Mutating a minibinder against a Pseudomonadota globin domain

Our target is a globin domain-containing protein from Pseudomonadota, with this sequence: MGNATEQHAELFNDSYERCIDNPNPPGFLQRFYKVFLSSSEEVAEKFKNTDFEKQTRVLKASLYYLMLSCNGSPEAMAHLRRIACLHSRKQLDIRPELYDLWLASLLQAAREYDPRFDQQTETAWRQVLSHGIDFMKSRY

We start from this minibinder: MDLEEFRKILRSSPSPRMRYVILRFPAMLVGEEGGFRRFEKKYGIDKIKDLEEKIEALIKVVEEEIRKLQ

Backbone model:
């Protein structure tokens, strides 16, 4: 286990909290969804009938398990495997390319909502999230 | 998330700093009003200076909130 991994998780959490606590309308997560839904017609179609209050809770949980998975937690990986199945071709059919749009949209919103967002912060977001995203893509 | 899954995740954490990071997750799930900082203020946890004491206080509050969700 490396100190860099713990440092990235701490930087990610601090940045995420600054984003959530930013009072500028429409709010961090609402801005993320606006960017994400605008990034592709396929994305907009998949979310056409979505209850965004519920989906926001799912997103928060997903970010947490992605963060835990980069530390190699067996419990987090077990949960991530279940989520990957739900996103696979036979279920929600979330094509690997959509995860790239998801991450890009999330980083754009974070850049707008974290007043301390810098290159070190972006690196932390990418390091924390990419391991689990790559795993999710591999299970398509 | 149920209490047993929560406890397993905490037991797998390698350090007190990481356990504190892990405990922020339940606050973000159960507390819809603002972020983790508001959650800490609500329960007086922000006034605790010792990290281990802070972790213990958070565990108690998070377990109670999870129990309410039955």
């Amino acid at each position: 286990m490396g100190n860099a991994t713990e440092q990235h998780a701490e930087l990610f959490n601090d940045s995420y909290e600054r984003c959530i606590d930013n009072p500028n309308p429409p709010g961090f997560l609402q801005r993320f969804y606006k960017v994400f839904l605008s990034s592709s017609e396929e994305v907009a179609e998949k979310f056409k009938n979505t209850d965004f209050e519920k989906q926001t809770r799912v997103l928060k949980a997903s970010l947490y398990y992605l963060m835990l998975s980069c530390n190699g937690s067996p419990e987090a990986m077990a949960h991530l495997r279940r989520i990957a199945c739900l996103h696979s071709r036979k279920q929600l059919d979330i094509r690997p390319e959509l995860y790239d749009l998801w991450l890009a949209s999330l980083l754009q919103a974070a850049r707008e909502y974290d007043p301390r967002f810098d290159q070190q912060t972006e690196t932390a977001w990418r390091q924390v999230l990419s391991h689990g995203i790559d795993f999710m893509k591999s299970r398509y | 998330m149920d209490l047993e899954e929560f406890r397993k995740i905490l037991r797998s954490s390698p350090s007190p700093r990481m356990r504190y990071v892990i405990l922020r997750f339940p606050a973000m799930l159960v507390g819809e009003e603002g972020g983790f900082r508001r959650f800490e203020k609500k329960y007086g946890i922000d006034k605790i200076k010792d990290l281990e004491e802070k972790i213990e206080a958070l565990i108690k509050v998070v377990e109670e909130e999870i129990r309410k969700l039955q």

Nothing here has been tested at the bench; every structure and every effect on binding is a model's prediction.

We begin with two mutations in the binder's second helix, valine 21 to serine and arginine 24 to leucine. For this pair, predicted binding is lower. Neither the starting design nor the variant settles into a reliable position on the target, so contacts cannot tell us why. The starting sequence remains our working design.

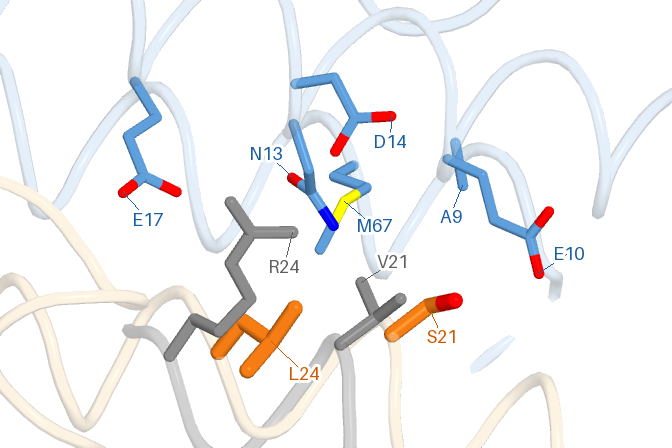
Valine 21 to serine and arginine 24 to leucine near target Asn13, Asp14 and Glu17, with old side chains gray, new ones orange and target residues blue. The close-ups each come from a single predicted structure, whose polar contacts are dashed; the text goes by what most predictions agree on, which may be fewer bonds.

Introducing lysine 8 to arginine, in the first helix, and proline 26 to alanine, in the second, greatly raises the predicted affinity. A well-defined complex now appears. Binder Arg8 forms a salt bridge with target Glu75, and binder Ala26 rests against target Tyr64. Proline disrupts helices, so removing it may steady this one, though we cannot divide the credit. Both mutations enter the working design.

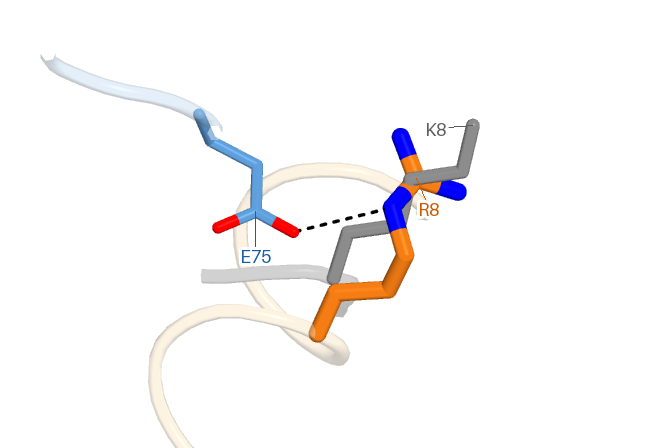
Lysine 8 to arginine, shown with target Glu75.

With arginine 8 to glycine and isoleucine 9 to leucine, the modelled complex seems much more loosely bound. Gly8 loses the salt bridge and hardly reaches target Glu75. Next door, Leu9 keeps the old contacts with target Leu68 and Glu75 and adds Tyr64. The lost charge pair, along with glycine's poor helix propensity, is a plausible cause. We keep neither mutation.

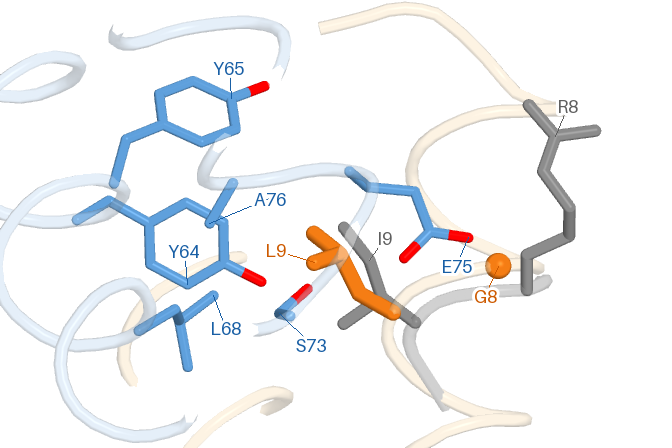
Arginine 8 to glycine and isoleucine 9 to leucine, with target Tyr64, Leu68 and Glu75.

Next the binder is altered by glutamate 5 to leucine, in the first helix, and leucine 29 to valine, in the second. Its predicted grip is sharply loosened. Val29 still touches target Lys60, Ala61 and Tyr64. Leu5 reaches target His79 but cannot make glutamate's hydrogen bond to Tyr65, and binder Arg8 loses its bridge to target Glu75. That disturbance along the first helix may be the cost, and the working design stands.

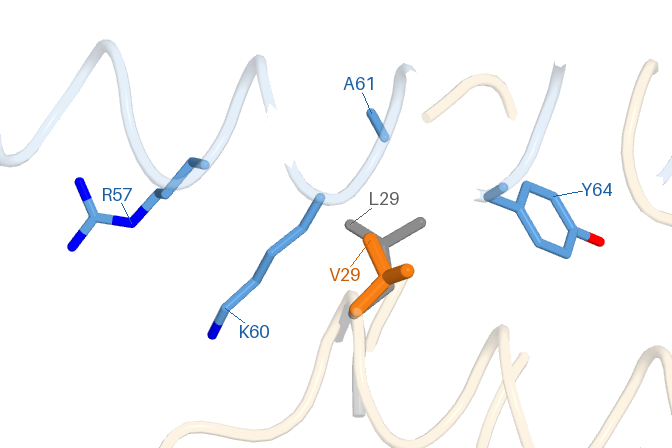
Leucine 29 to valine, beside target Lys60, Ala61 and Tyr64.

Changing arginine 8 to threonine and serine 15 to proline renders the binder less potent at binding, by prediction. Thr8 touches target Glu75 but has no charge to offer it. In the loop after the first helix, Pro15 leans on target Glu6, where serine made a hydrogen bond. Either lost polar interaction could matter, and we set both mutations aside.

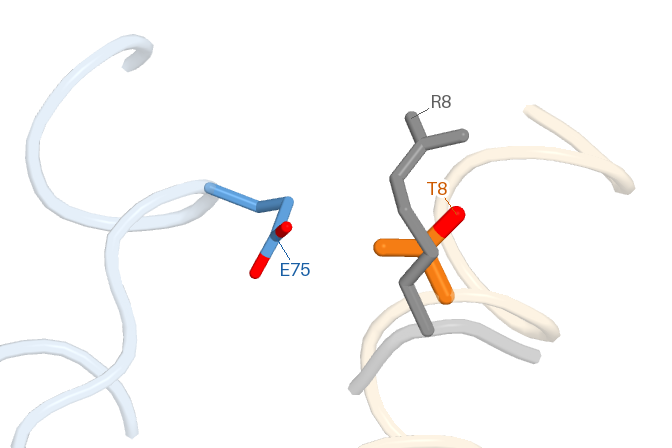
Arginine 8 to threonine, next to target Glu75.

For arginine 8 to tyrosine with isoleucine 22 to alanine, computed binding is far lower. Tyr8 lies against target Glu75 without a salt bridge. In the second helix, Ile22 was packed against target Leu68, whereas the small alanine only grazes Tyr64, Met67 and Leu68. We seem to give up both a charge pair and hydrophobic filling, so the working design stays.

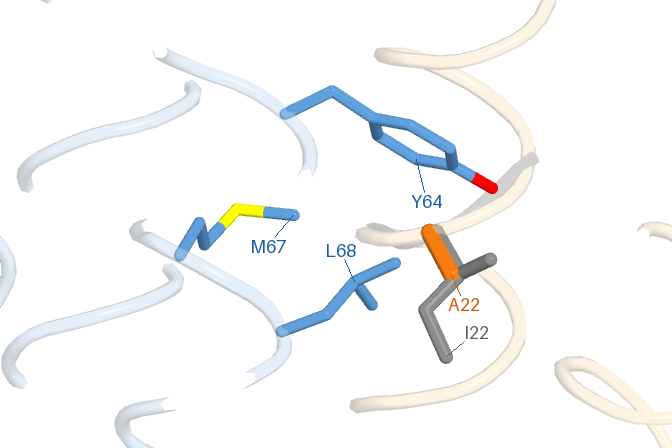
Isoleucine 22 to alanine, facing target Tyr64, Met67 and Leu68.

Introducing phenylalanine 6 to tyrosine and methionine 28 to tryptophan lowers the predicted affinity substantially. Position 6, in the first helix, only brushes target Tyr64 with either ring. In the second helix, Met28 lay on target Tyr16 and Glu17; tryptophan keeps Tyr16 but trades Glu17 for Ile20 and Lys60. Perhaps its rigid bulk fits less well than flexible methionine, though the contacts give no clear answer. Neither is retained.

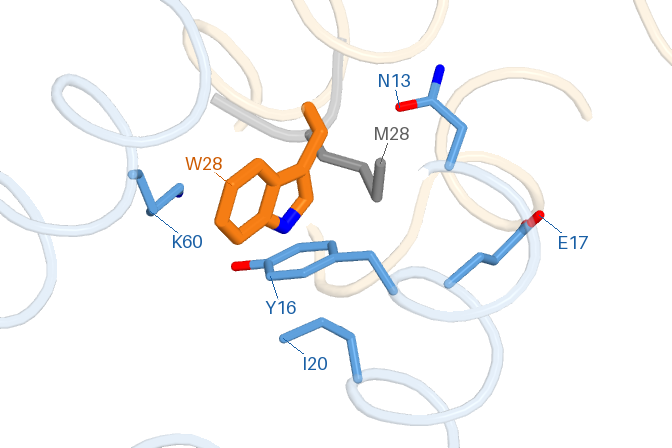
Methionine 28 to tryptophan, among target Tyr16, Glu17, Ile20 and Lys60.

With arginine 24 to glutamate and leucine 29 to phenylalanine, the complex seems far more loosely bound, and the model can no longer place the binder reliably. In the working design, Arg24 bridges to target Asp14 and Glu17, while Leu29 sits against target Lys60, Ala61 and Tyr64. Glutamate would presumably repel those acids, and phenylalanine might crowd its site. We drop the pair.

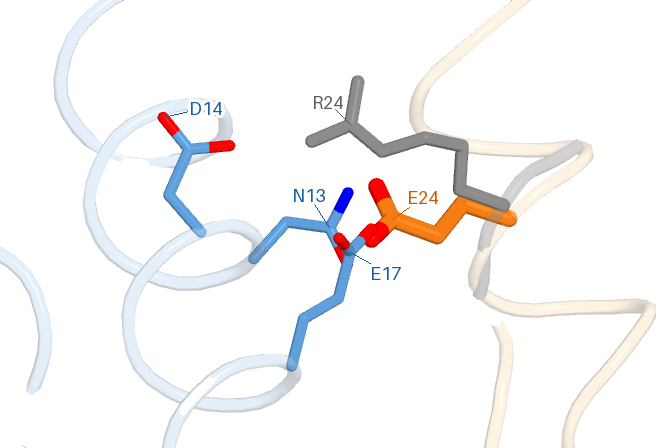
Arginine 24 to glutamate near target Asn13, Asp14 and Glu17, with the variant laid onto the earlier design's pose.

Now the binder is altered by arginine 24 to aspartate and, in the third helix, phenylalanine 36 to tyrosine. Its modelled grip is greatly loosened. Asp24 hydrogen bonds to target Asn13, but arginine's salt bridges are gone and a negative charge now sits near target Glu17. Tyr36 also loses phenylalanine's steady contact with that glutamate. An acid seems ill suited to this acidic patch, and we keep the working design.

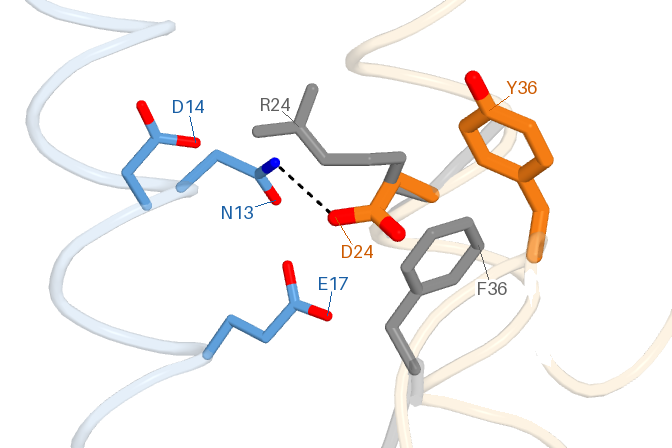
Arginine 24 to aspartate and phenylalanine 36 to tyrosine, with target Asn13, Asp14 and Glu17.

Taking valine 21 to asparagine and phenylalanine 36 to aspartate renders the binder much less potent in the prediction. Val21 nestled against target Ala9, Glu10, Asn13 and Met67; the polar asparagine gains a backbone hydrogen bond to Asn13 but loses Met67. Asp36 makes a backbone hydrogen bond to target Glu17 while bringing like charges together. Binder Arg37 now bridges to that glutamate, apparently without making up for poorer packing and repulsion. Both mutations are discarded.

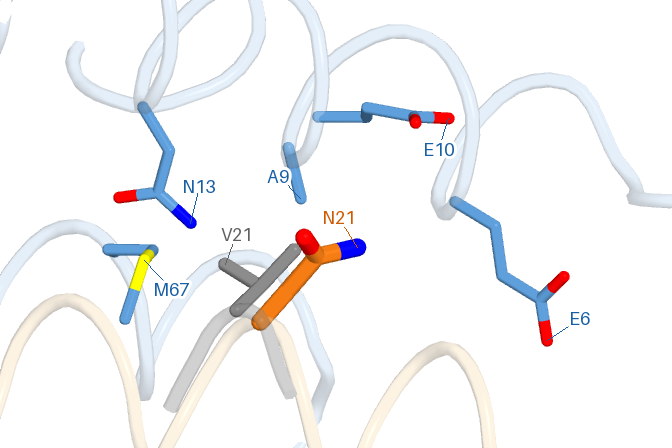
Valine 21 to asparagine, with target Ala9, Glu10, Asn13 and Met67.

For arginine 8 to tyrosine with phenylalanine 25 to tryptophan, expected binding is much lower. Phe25, in the second helix, occupies a hydrophobic site formed by target Phe12, Tyr16, Leu63, Tyr64 and Met67. Tryptophan keeps these neighbours and adds Asn13, while binder Glu5 shifts from target Tyr65 to His79. The larger ring may nudge the binder, but Tyr8 also forfeits the bridge to target Glu75, so we cannot single out either. The working design is unchanged.

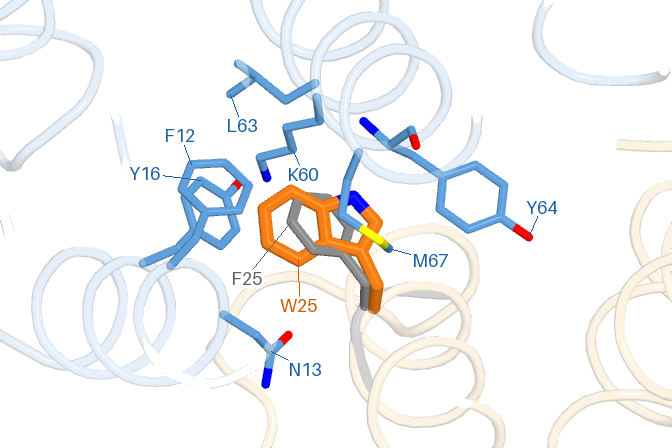
Phenylalanine 25 to tryptophan, surrounded by target Phe12, Tyr16, Leu63, Tyr64 and Met67.

Introducing arginine 17 to glutamine and phenylalanine 36 to lysine markedly lowers the computed affinity. Arg17, early in the second helix, lay against target Glu10; glutamine scarcely reaches Glu6 or Glu10. Lys36 gains a salt bridge with target Glu17, so a new charge pair is no guarantee. Losing arginine's reach or phenylalanine's ring may outweigh it. We carry neither forward.

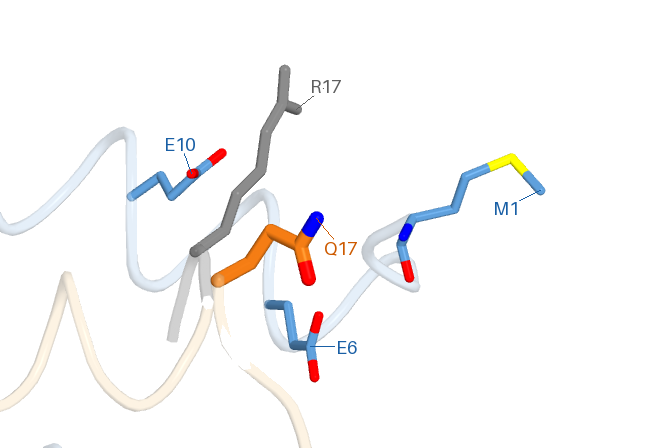
Arginine 17 to glutamine, near target Glu6 and Glu10.

With arginine 17 to proline and leucine 29 to arginine, the predicted complex seems considerably looser. Pro17 makes only glancing contact with target Glu10. Arg29 keeps target Ala61 and Tyr64 but loses Lys60, and a positive charge probably suits this spot beside a lysine less well than leucine does. The working design holds.

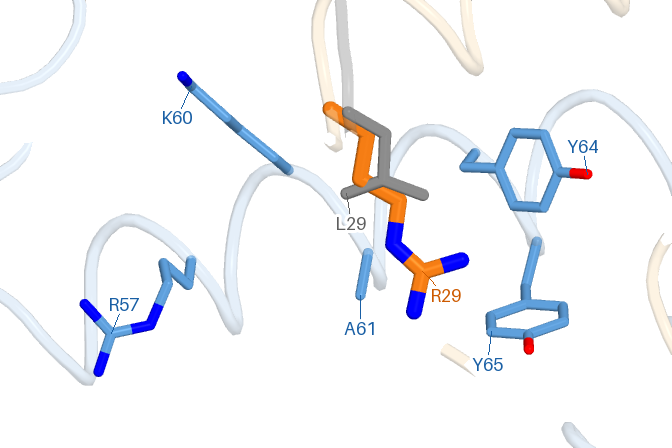
Leucine 29 to arginine, with target Lys60, Ala61 and Tyr64.

In this step the binder is altered by serine 12 to arginine, in the first helix, and glycine 35 to serine, in the loop before the third. Its predicted grip is tightened. Ser12 had no lasting contact, but arginine reaches target Pro74 and forms a salt bridge with Glu75. Gly35 merely skimmed target Ile20 and Asp21, whereas serine hydrogen bonds to Asp21. Each supplies a partner for a target acid, and either may help. Both join the working design.

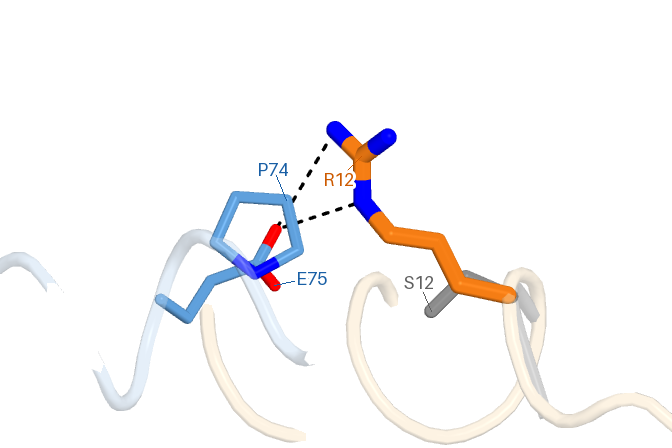
Serine 12 to arginine, beside target Pro74 and Glu75.

Changing glutamate 5 to arginine and arginine 17 to alanine renders the binder less potent at binding, the model predicts. Arg5 still hydrogen bonds to target Tyr65 but brings positive charge close to target Arg82. Ala17 gives up the salt bridge that arginine makes with target Glu10 in the working design. Both changes look electrostatically unfavourable, and we leave them behind.

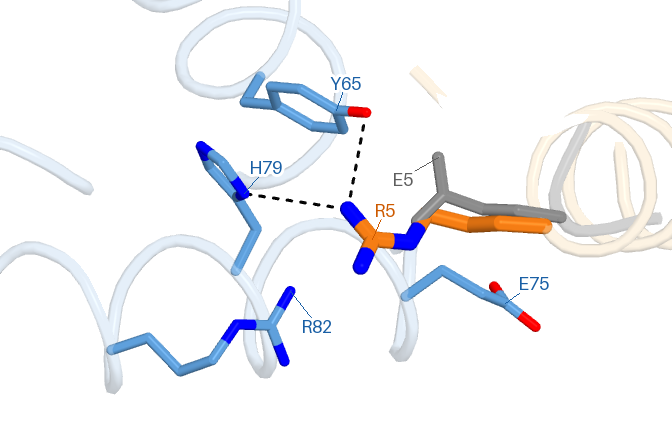
Glutamate 5 to arginine, among target Tyr65, Glu75, His79 and Arg82.

For glutamate 5 to aspartate with leucine 29 to valine, predicted binding is about steady. The shorter Asp5 loses target Tyr65 and still touches Glu75, so the hydrogen bond to that tyrosine seems dispensable here. Val29 again keeps target Lys60, Ala61 and Tyr64. This suggests that leucine at position 5 was the larger problem when we tried Val29 before, although the background has since changed. With no clear gain, the working design stays.

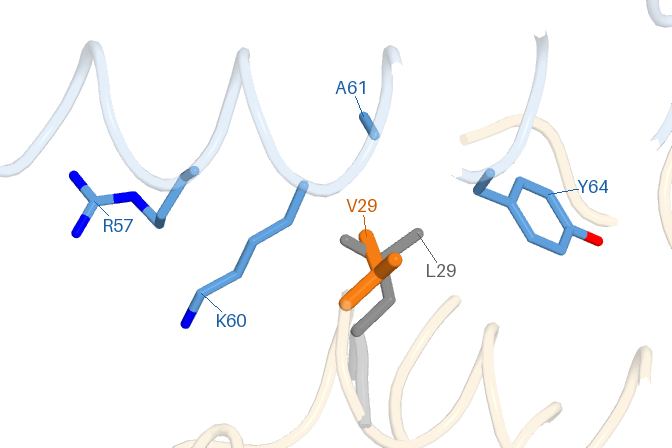
Leucine 29 to valine, facing target Lys60, Ala61 and Tyr64.

Introducing arginine 12 to aspartate and valine 21 to asparagine lowers the modelled affinity. Asp12 replaces the salt bridge to target Glu75 with like charges side by side. Asn21 again makes a backbone hydrogen bond to target Asn13, but loses valine's packing against Ala9 and Met67. Repulsion and reduced hydrophobic contact could each contribute, and we keep neither mutation.

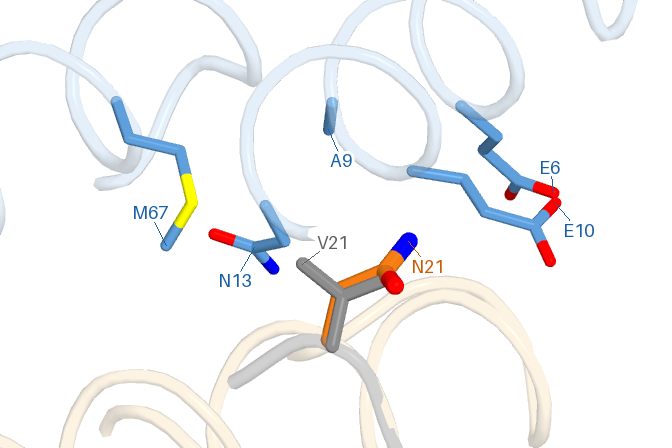
Valine 21 to asparagine, beside target Ala9, Glu10, Asn13 and Met67.

The best design overall, then, carries lysine 8 to arginine, serine 12 to arginine, proline 26 to alanine and glycine 35 to serine. It has a confidently modelled interface and is predicted to bind far better than our starting point. Here is its sequence: MDLEEFRRILRRSPSPRMRYVILRFAAMLVGEEGSFRRFEKKYGIDKIKDLEEKIEALIKVVEEEIRKLQ

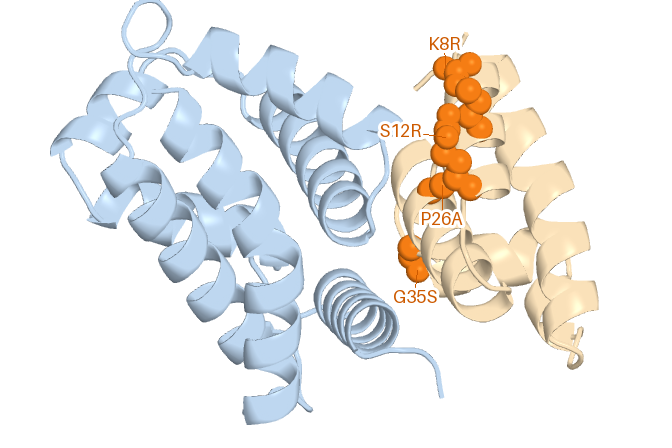
The whole final complex, with the target pale blue, the binder pale orange and the side chains that differ from the start as orange spheres.

So what does this target want? Our mutations all came in pairs, so preferences at single positions are inferences. The predictions favor a hydrophobic centre on the binder's second helix, with Phe25 in the site around target Phe12, Tyr16, Leu63, Tyr64 and Met67. It is flanked by binder Val21, Ile22, Met28 and a leucine or valine at 29, with alanine in place of proline at 26. From the first helix, Ile9 covers target Leu68.

Around that centre, the predictions favor partners for the target's acids: binder arginines at 8 and 12 for target Glu75, at 17 for target Glu10, and at 24 for target Asp14 and Glu17. Binder serines at 15 and 35 hydrogen bond to target Glu6 and Asp21, and binder Phe36 rests on target Glu17. Binder position 5, near the target's Arg82, seems to suit an acid of either length. What the predictions would have us avoid is an acid at binder position 12, 24 or 36, the loss of those arginines, and bulkier rings, polar groups or a shrunken Ile22 in the hydrophobic centre.